The target was CasB, a protein of a CRISPR processing complex. Its site was a mostly helical surface, with intervening loops, that mixed hydrophobic and charged side chains. The binder was a helical minibinder of 74 residues.

Target sequence: MREQEFWSEEAKQKLRAWFCWLDDNRGDRARLRRAETPDDVVLTEPFFNFLRQMPESWARPWNLPIAAMVAAVLAHVKKDEDKDKKDKDKKSFAAQLASPKPGTDRPCMSEMRFQQLQKSRTPDEFFRRLIRAVKLADSHVNIISLADSIRRWMNEYRYGISLKPLDRLAVRWASDYYTSK

Starting binder: SEEDRLLQFALAVPPELVLLILQNILEHLTEEHRKAVAAFEAAGGKDPEKRERVEKLQRMVDFAKRVISRFLAS

Predicted starting complex, target first:
Amino acid sequence: MREQEFWSEEAKQKLRAWFCWLDDNRGDRARLRRAETPDDVVLTEPFFNFLRQMPESWARPWNLPIAAMVAAVLAHVKKDEDKDKKDKDKKSFAAQLASPKPGTDRPCMSEMRFQQLQKSRTPDEFFRRLIRAVKLADSHVNIISLADSIRRWMNEYRYGISLKPLDRLAVRWASDYYTSK
Amino acid sequence: SEEDRLLQFALAVPPELVLLILQNILEHLTEEHRKAVAAFEAAGGKDPEKRERVEKLQRMVDFAKRVISRFLAS
Repeated sequence: MREQEFWSEEAKQKLRAWFCWLDDNRGDRARLRRAETPDDVVLTEPFFNFLRQMPESWARPWNLPIAAMVAAVLAHVKKDEDKDKKDKDKKSFAAQLASPKPGTDRPCMSEMRFQQLQKSRTPDEFFRRLIRAVKLADSHVNIISLADSIRRWMNEYRYGISLKPLDRLAVRWASDYYTSK
Repeated sequence: SEEDRLLQFALAVPPELVLLILQNILEHLTEEHRKAVAAFEAAGGKDPEKRERVEKLQRMVDFAKRVISRFLAS
């Protein structure tokens, strides 16, 4: 299966549409927010609603761990970061974590916590730390960038890091976090 | 019940799509259960947290099987 089919422009548009749909379907958002692990959502009506709105490839068994984490994490996001801007003009999720807190010059998420997040040992640990990161960004995050980060982290966890350095999450996150301050 | 709610929701969706999704979820949970059992046994078969994870995944697998079975019977 090609990664371009899973993370296509169609998939991104459907993910944005589903995220907006949650504002009118707050029961679904509330149930997804109850998850303590990504697998807690896979047998729930809200997750079925999510998969129905995404491309078929998101429901394939090998993609379900990513789909579950995306749905459960995004349920904690209150607002998509600047959805009206062109993609090139939007801050990535990692760049948002480097953004200063109001009234300070310190980043929303400290460098130490940011590195700890990426070095999570399991999907359940990454999930918990990622929700904390979302909340540190005041729950206003670039949801496409966040979902892409989840996809990359999960693929590295399962299959190892890419031979191409620019595809590695560590490289992409370091570029975004440290050069956007 | 949660099983009844999911079944009623599933019956409102085109049958071939629902069955595909449910079968894919069952396949995913079955593999996670297998991995959890292996991890529990590798840890000596006494780790209470790993035992709890095995039992949770078993309940989820059984739940998925019941929903699929009831869906096919409806």

The target's V42, L43, F48, L51, P61, L64 and P65 made up the nonpolar part of the site, alongside acidic D39, D40, E45 and E56 and basic R31 and R52. All structures here were computed, and every effect on binding is a prediction drawn from them, not a measurement. Each candidate was compared with the baseline, the best design up to that point.

## Candidate 1: L6N and A64I

Binder L6, in helix 1, lay against target F48, while A64 in helix 3 only grazed target L43. Together, L6N and A64I were predicted to diminish binding, and the starting design remained the baseline.

N6 hydrogen-bonded to target R31 and the backbone of L43 and E45, and I64 settled against L43. However, position 6 left F48, and although binder V13 reached that ring, packing on target N49, L51 and R52 disappeared. The new polar bonds may not have repaid the lost packing, but neither replacement was tested alone.

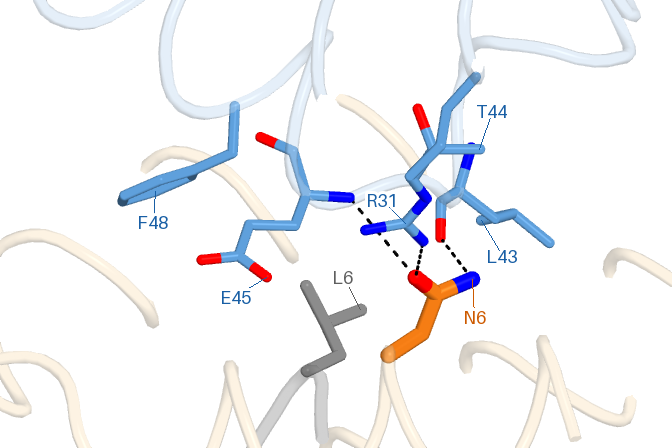
L6N is shown with the old side chain in gray, the new one in orange, and target R31, L43, T44, E45 and F48 in blue. Dashes in these pictures mark polar contacts in a single prediction; the text follows the consensus of the predictions, so the two can differ.

## Candidate 2: R5K

R5K changed a helix 1 arginine that sat near target R31, another positive residue. Predicted binding was essentially unchanged, so the baseline stayed. K5 made no lasting contact with the target. Lysine kept the positive charge, which may be why the exchange mattered little.

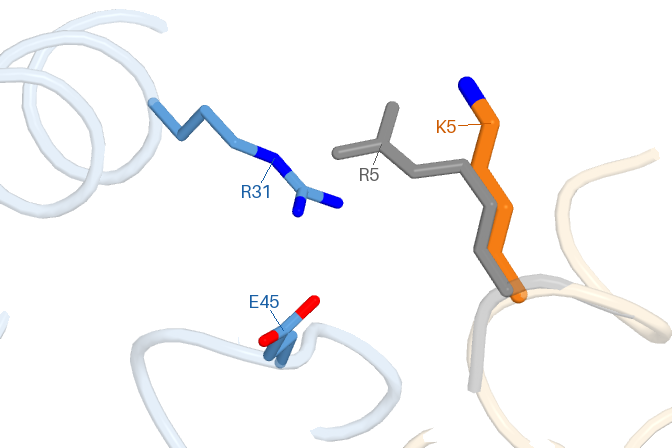
R5K is shown with target R31 and E45.

## Candidate 3: E32G and R53S

Binder E32, in helix 2, lay near the similarly charged target D39, and R53 in helix 3 brushed target D39 and D124. Combining E32G with R53S left predicted binding about level, and neither was kept. Neither new residue engaged the target steadily. Both positions seemed peripheral, although relief of a repulsion could have offset the loss of a weak attraction.

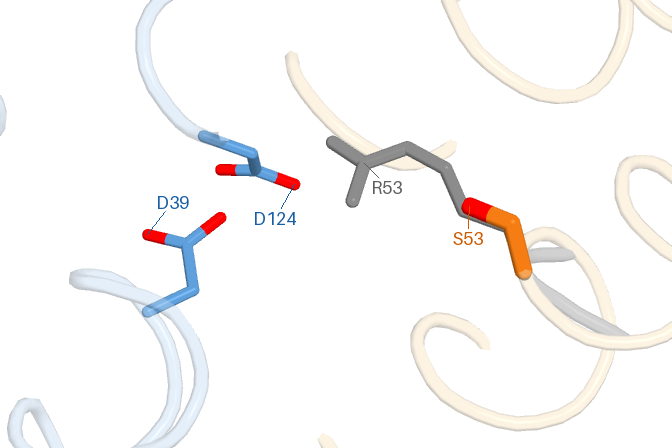
R53S is shown with target D39 and D124.

## Candidate 4: K56E

K56E reversed the charge of a helix 3 lysine that formed a salt bridge with target D40. This replacement was predicted to diminish binding sharply and was dropped.

The binder could not be placed reliably, so no new contacts could be read. Glutamate probably turned the attraction to D40 into repulsion. As the only change, it pointed to position 56 as an important electrostatic anchor.

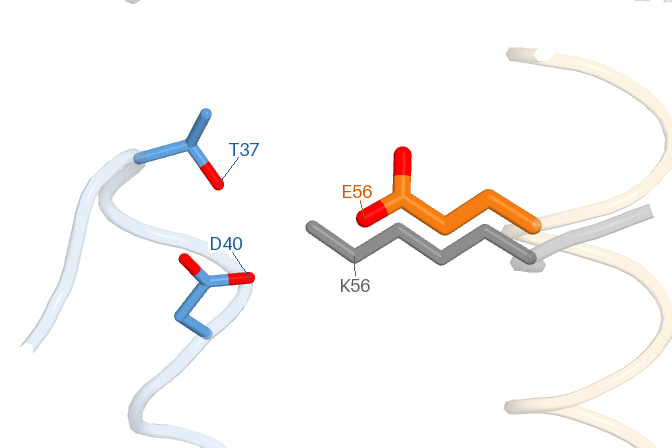
K56E is shown with target T37 and D40.

## Candidate 5: L6V and M60E

L6V shortened the binder leucine resting on target F48, and M60E put an acid in place of the helix 3 methionine resting on target L43. A large loss of binding was predicted, and the baseline held.

The model gave no trustworthy arrangement of the complex. A carboxylate would plausibly be costly beside nonpolar L43 and acidic D39 and D40, but valine might also have fallen short of F48. The two effects could not be separated.

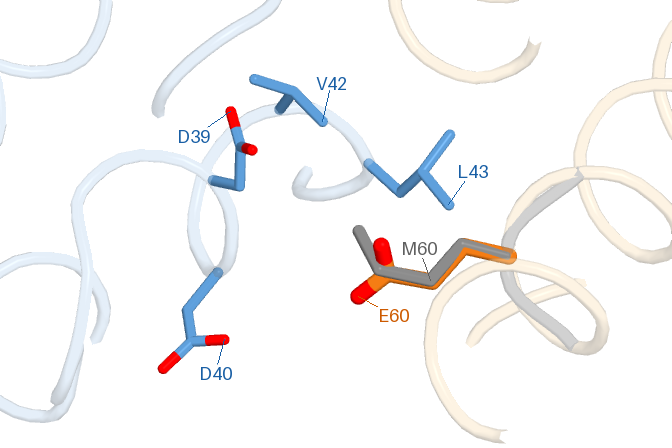
M60E is shown with target D39, D40, V42 and L43.

## Candidate 6: N24F

In helix 2, binder N24 hydrogen-bonded to the backbone of target A59 and leaned on A59 and P61. N24F was predicted to diminish binding and was set aside.

The ring touched target A59, R60 and P61 but could not supply the hydrogen bond. Elsewhere, binder I21 left target L51, A64 took over from M60 on target L43, and R53 paired with target D124. Extra nonpolar surface was apparently a poor trade for an amide matched to the target backbone.

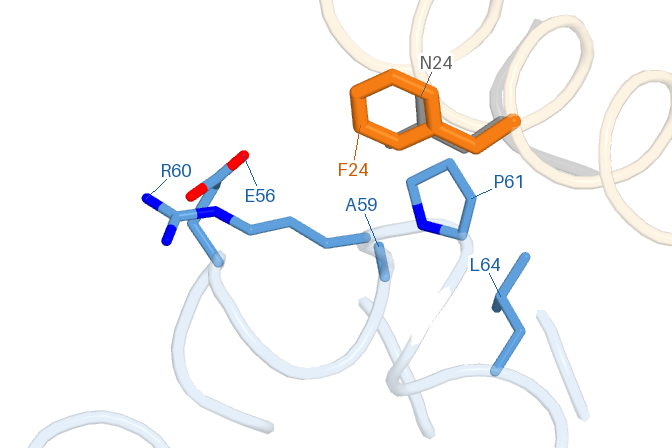
N24F is shown with target E56, A59, R60, P61 and L64.

## Candidate 7: F63Y

F63Y added a hydroxyl to the helix 3 ring that contacted target L43. It made no appreciable difference to predicted binding and was not adopted. Y63 still met L43, while binder A64 replaced M60 against that leucine. The contact seemed to accept either ring.

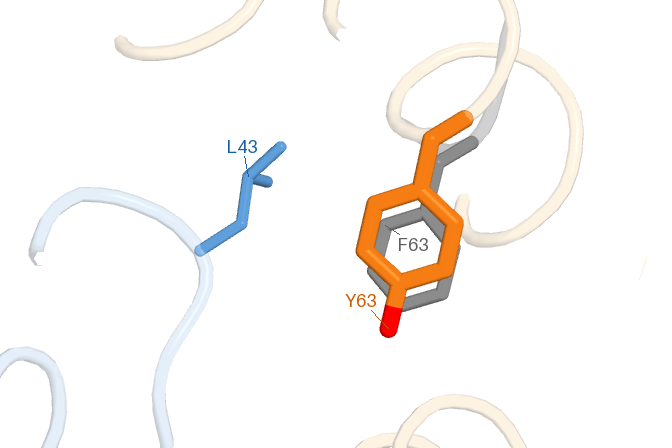
F63Y is shown with target L43.

## Candidate 8: L20R

Binder L20, in helix 2, made only glancing contact with target E56. L20R was predicted to boost binding greatly, and this candidate became the baseline.

R20 had no persistent target partner in this model, so its own contacts did not explain the gain. Elsewhere, binder R5 formed a salt bridge with target E45, and L17 met target R52. Removing a poorly buried leucine, or adding positive charge near an acidic surface, may have helped.

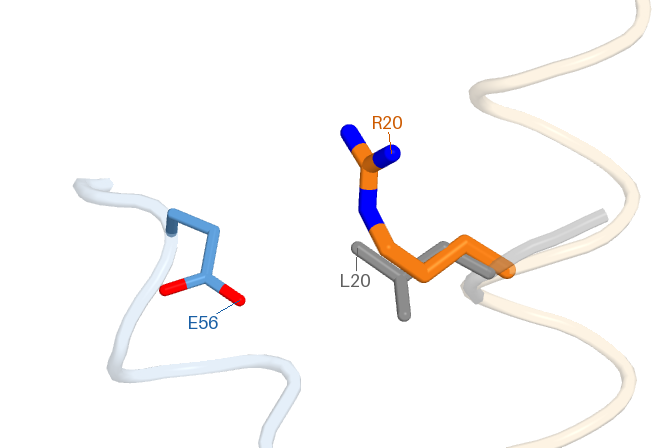
L20R is shown with target E56.

## Candidate 9: E32A

On the baseline now carrying R20, E32A removed the binder acid near target D39. Binding was predicted to stay much the same, and E32 was retained. A32 had no stable contact, while binder R53 gained a salt bridge to D39 and R5 lost its bridge to target E45. As in candidate 3, any repulsion from E32 appeared to cost little.

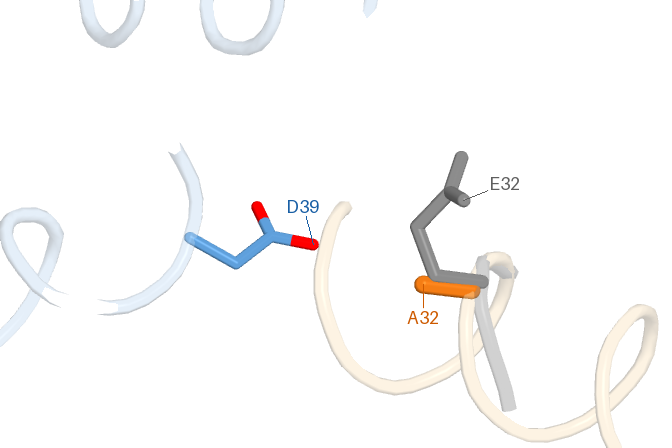
E32A is shown with target D39.

## Candidate 10: N24Y and L29F

N24Y and L29F put aromatic rings into helix 2. Binder N24 had bonded to the target's A59 backbone and touched A59 and P61, while L29 had nestled against target V42 and L43. The pair was predicted to diminish binding severely and was discarded.

Y24 lay on target P61, L64 and P65 without the backbone bond, and F29 met D39 instead of the hydrophobic pair. Binder L22 and I25 both lost target F48, suggesting that the rings displaced the helix. The result agreed with N24F, though the share due to L29F was unknown.

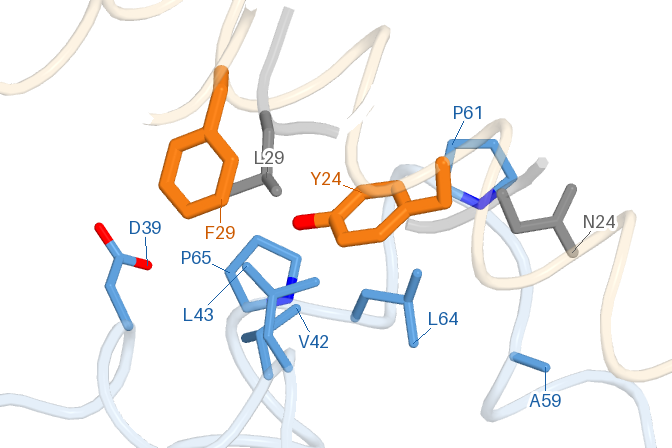
N24Y and L29F are shown with target D39, V42, L43, A59, P61, L64 and P65.

## Candidate 11: F9Y and V18A

Binder F9, in helix 1, contacted target E45, F48 and N49, and V18 in helix 2 skimmed F48. Making F9Y and V18A together was predicted to boost binding, and both entered the baseline.

Y9 kept E45 and N49 but left F48, which A18 still only skimmed. Binder A10 and V13 closed onto F48 and R53 bridged to target D39, while I25 lost target V42, L43 and F48. A reseating of the binder around F48 may have produced the gain, but it could not be assigned to either replacement.

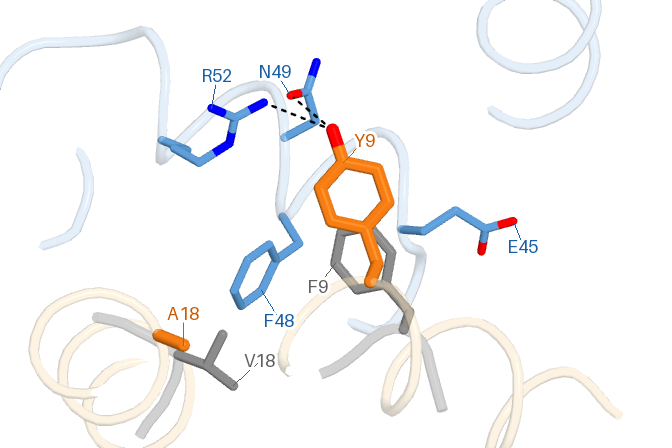
F9Y and V18A are shown with target E45, F48, N49 and R52.

## Candidate 12: Y9A and H28M

Y9A removed the binder ring lying on target E45 and N49. H28M replaced a helix 2 histidine that, in this baseline, touched target P61, L64 and P65. A boost in binding was predicted, and the pair was carried forward.

A9 contacted target F48, and M28 kept the histidine's partners while adding V42. Binder R5 lost its salt bridge to E45. Alanine may have let helix 1 sit snugly on F48, and flexible methionine may have suited the nonpolar patch. Either could have driven the result.

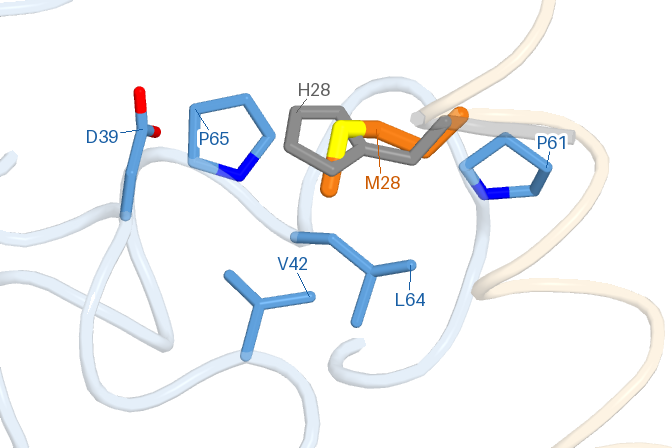
H28M is shown with target D39, V42, P61, L64 and P65.

## Candidate 13: R20G and F63Q

By now binder R20 lay against target E56 and formed a salt bridge with it, while F63 remained on target L43. With R20G and F63Q, predicted binding scarcely moved, and the baseline was kept.

G20 made no steady contact, and Q63 still reached L43. Smaller rearrangements included binder A18 replacing L22 on target F48, and I25 replacing M60 on L43. Unless the replacements offset each other, neither the salt bridge nor the ring was essential. The earlier L20R gain may therefore have owed more to losing leucine than to gaining arginine.

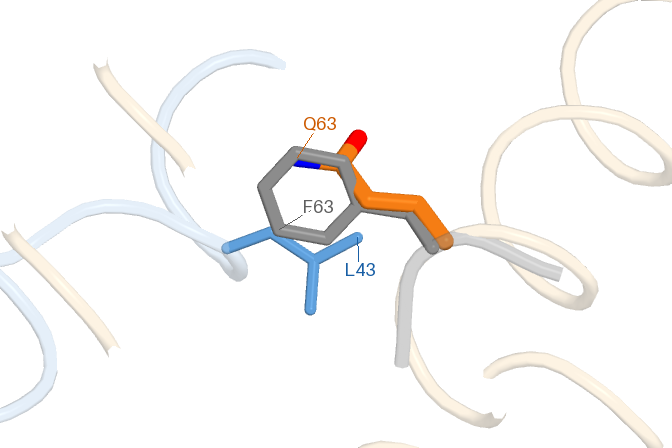
F63Q is shown with target L43.

## Candidate 14: A9F and M60I

A9F restored the original ring where binder A9 touched target F48, and M60I put a branched side chain where methionine spanned target D39 and L43. The combination was predicted to diminish binding, so A9 and M60 stayed.

F9 regained target E45 and N49 alongside F48, but binder A10 and V13 came off F48 and I21 left target R52. I60 hardly reached D39 or L43, although binder I25 returned to target V42 and L43. The ring may have propped helix 1 away from F48, and isoleucine may have lacked methionine's reach.

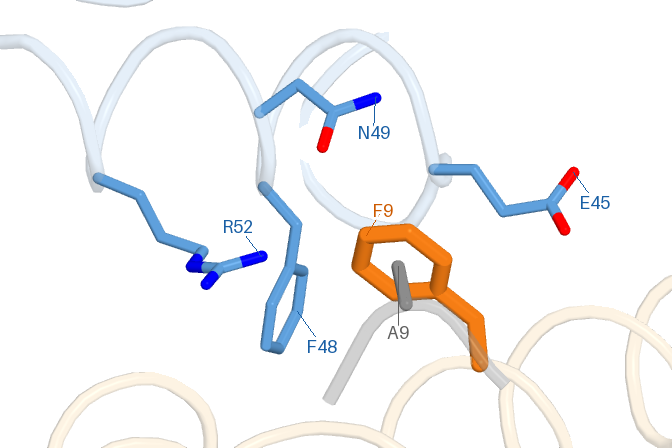
A9F is shown with target E45, F48, N49 and R52.

## Candidate 15: A18S and M28F

Binder A18 lay at the fringe of target F48, and M28 covered target V42, P61, L64 and P65. A18S with M28F was predicted neither to boost nor to diminish binding noticeably, and the baseline stood.

S18 made fuller contact with F48, F28 kept the methionine's partners, and binder M60 lost target D39. The patch facing position 28 seemed able to take either large nonpolar side chain.

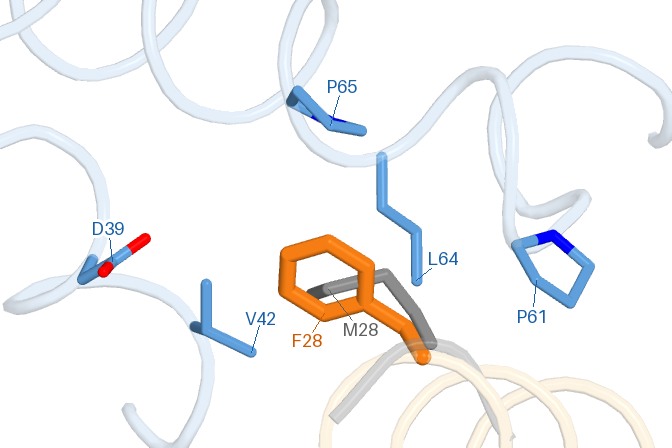
M28F is shown with target D39, V42, P61, L64 and P65.

## The final design

Candidate 12 was the best overall, differing from the start by F9A, V18A, L20R and H28M. It was predicted to bind far better than the starting design, and its interface was modelled with confidence.

Final binder: SEEDRLLQAALAVPPELALRILQNILEMLTEEHRKAVAAFEAAGGKDPEKRERVEKLQRMVDFAKRVISRFLAS

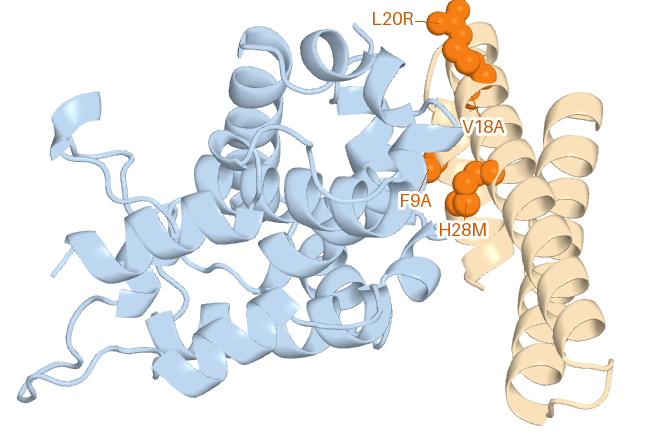
The final complex is shown with the target in pale blue, the binder in pale orange, and side chains that differ from the start as orange spheres.

## What CasB wanted from a binder

The predictions favored nonpolar cover for target F48, supplied by binder L6, A9, A10, V13, I21 and L22, with alanine at 9 preferred in paired replacements. Binder L29 and M60 covered target L43, and methionine or phenylalanine at 28 suited target V42, P61, L64 and P65. The best-supported polar features were K56 opposite target D40 and N24 bonded to the target's A59 backbone. Arginine was strongly favored over leucine at binder position 20, though glycine was tolerated in a pair, and positions 5, 32, 53 and 63 accepted the alternatives tried.

The predictions argued against an acid at binder position 56 and aromatic rings at 24. Less certainly, because these came only in pairs, they also disfavored asparagine or valine at 6, phenylalanine at 9 or 29, and glutamate or isoleucine at 60.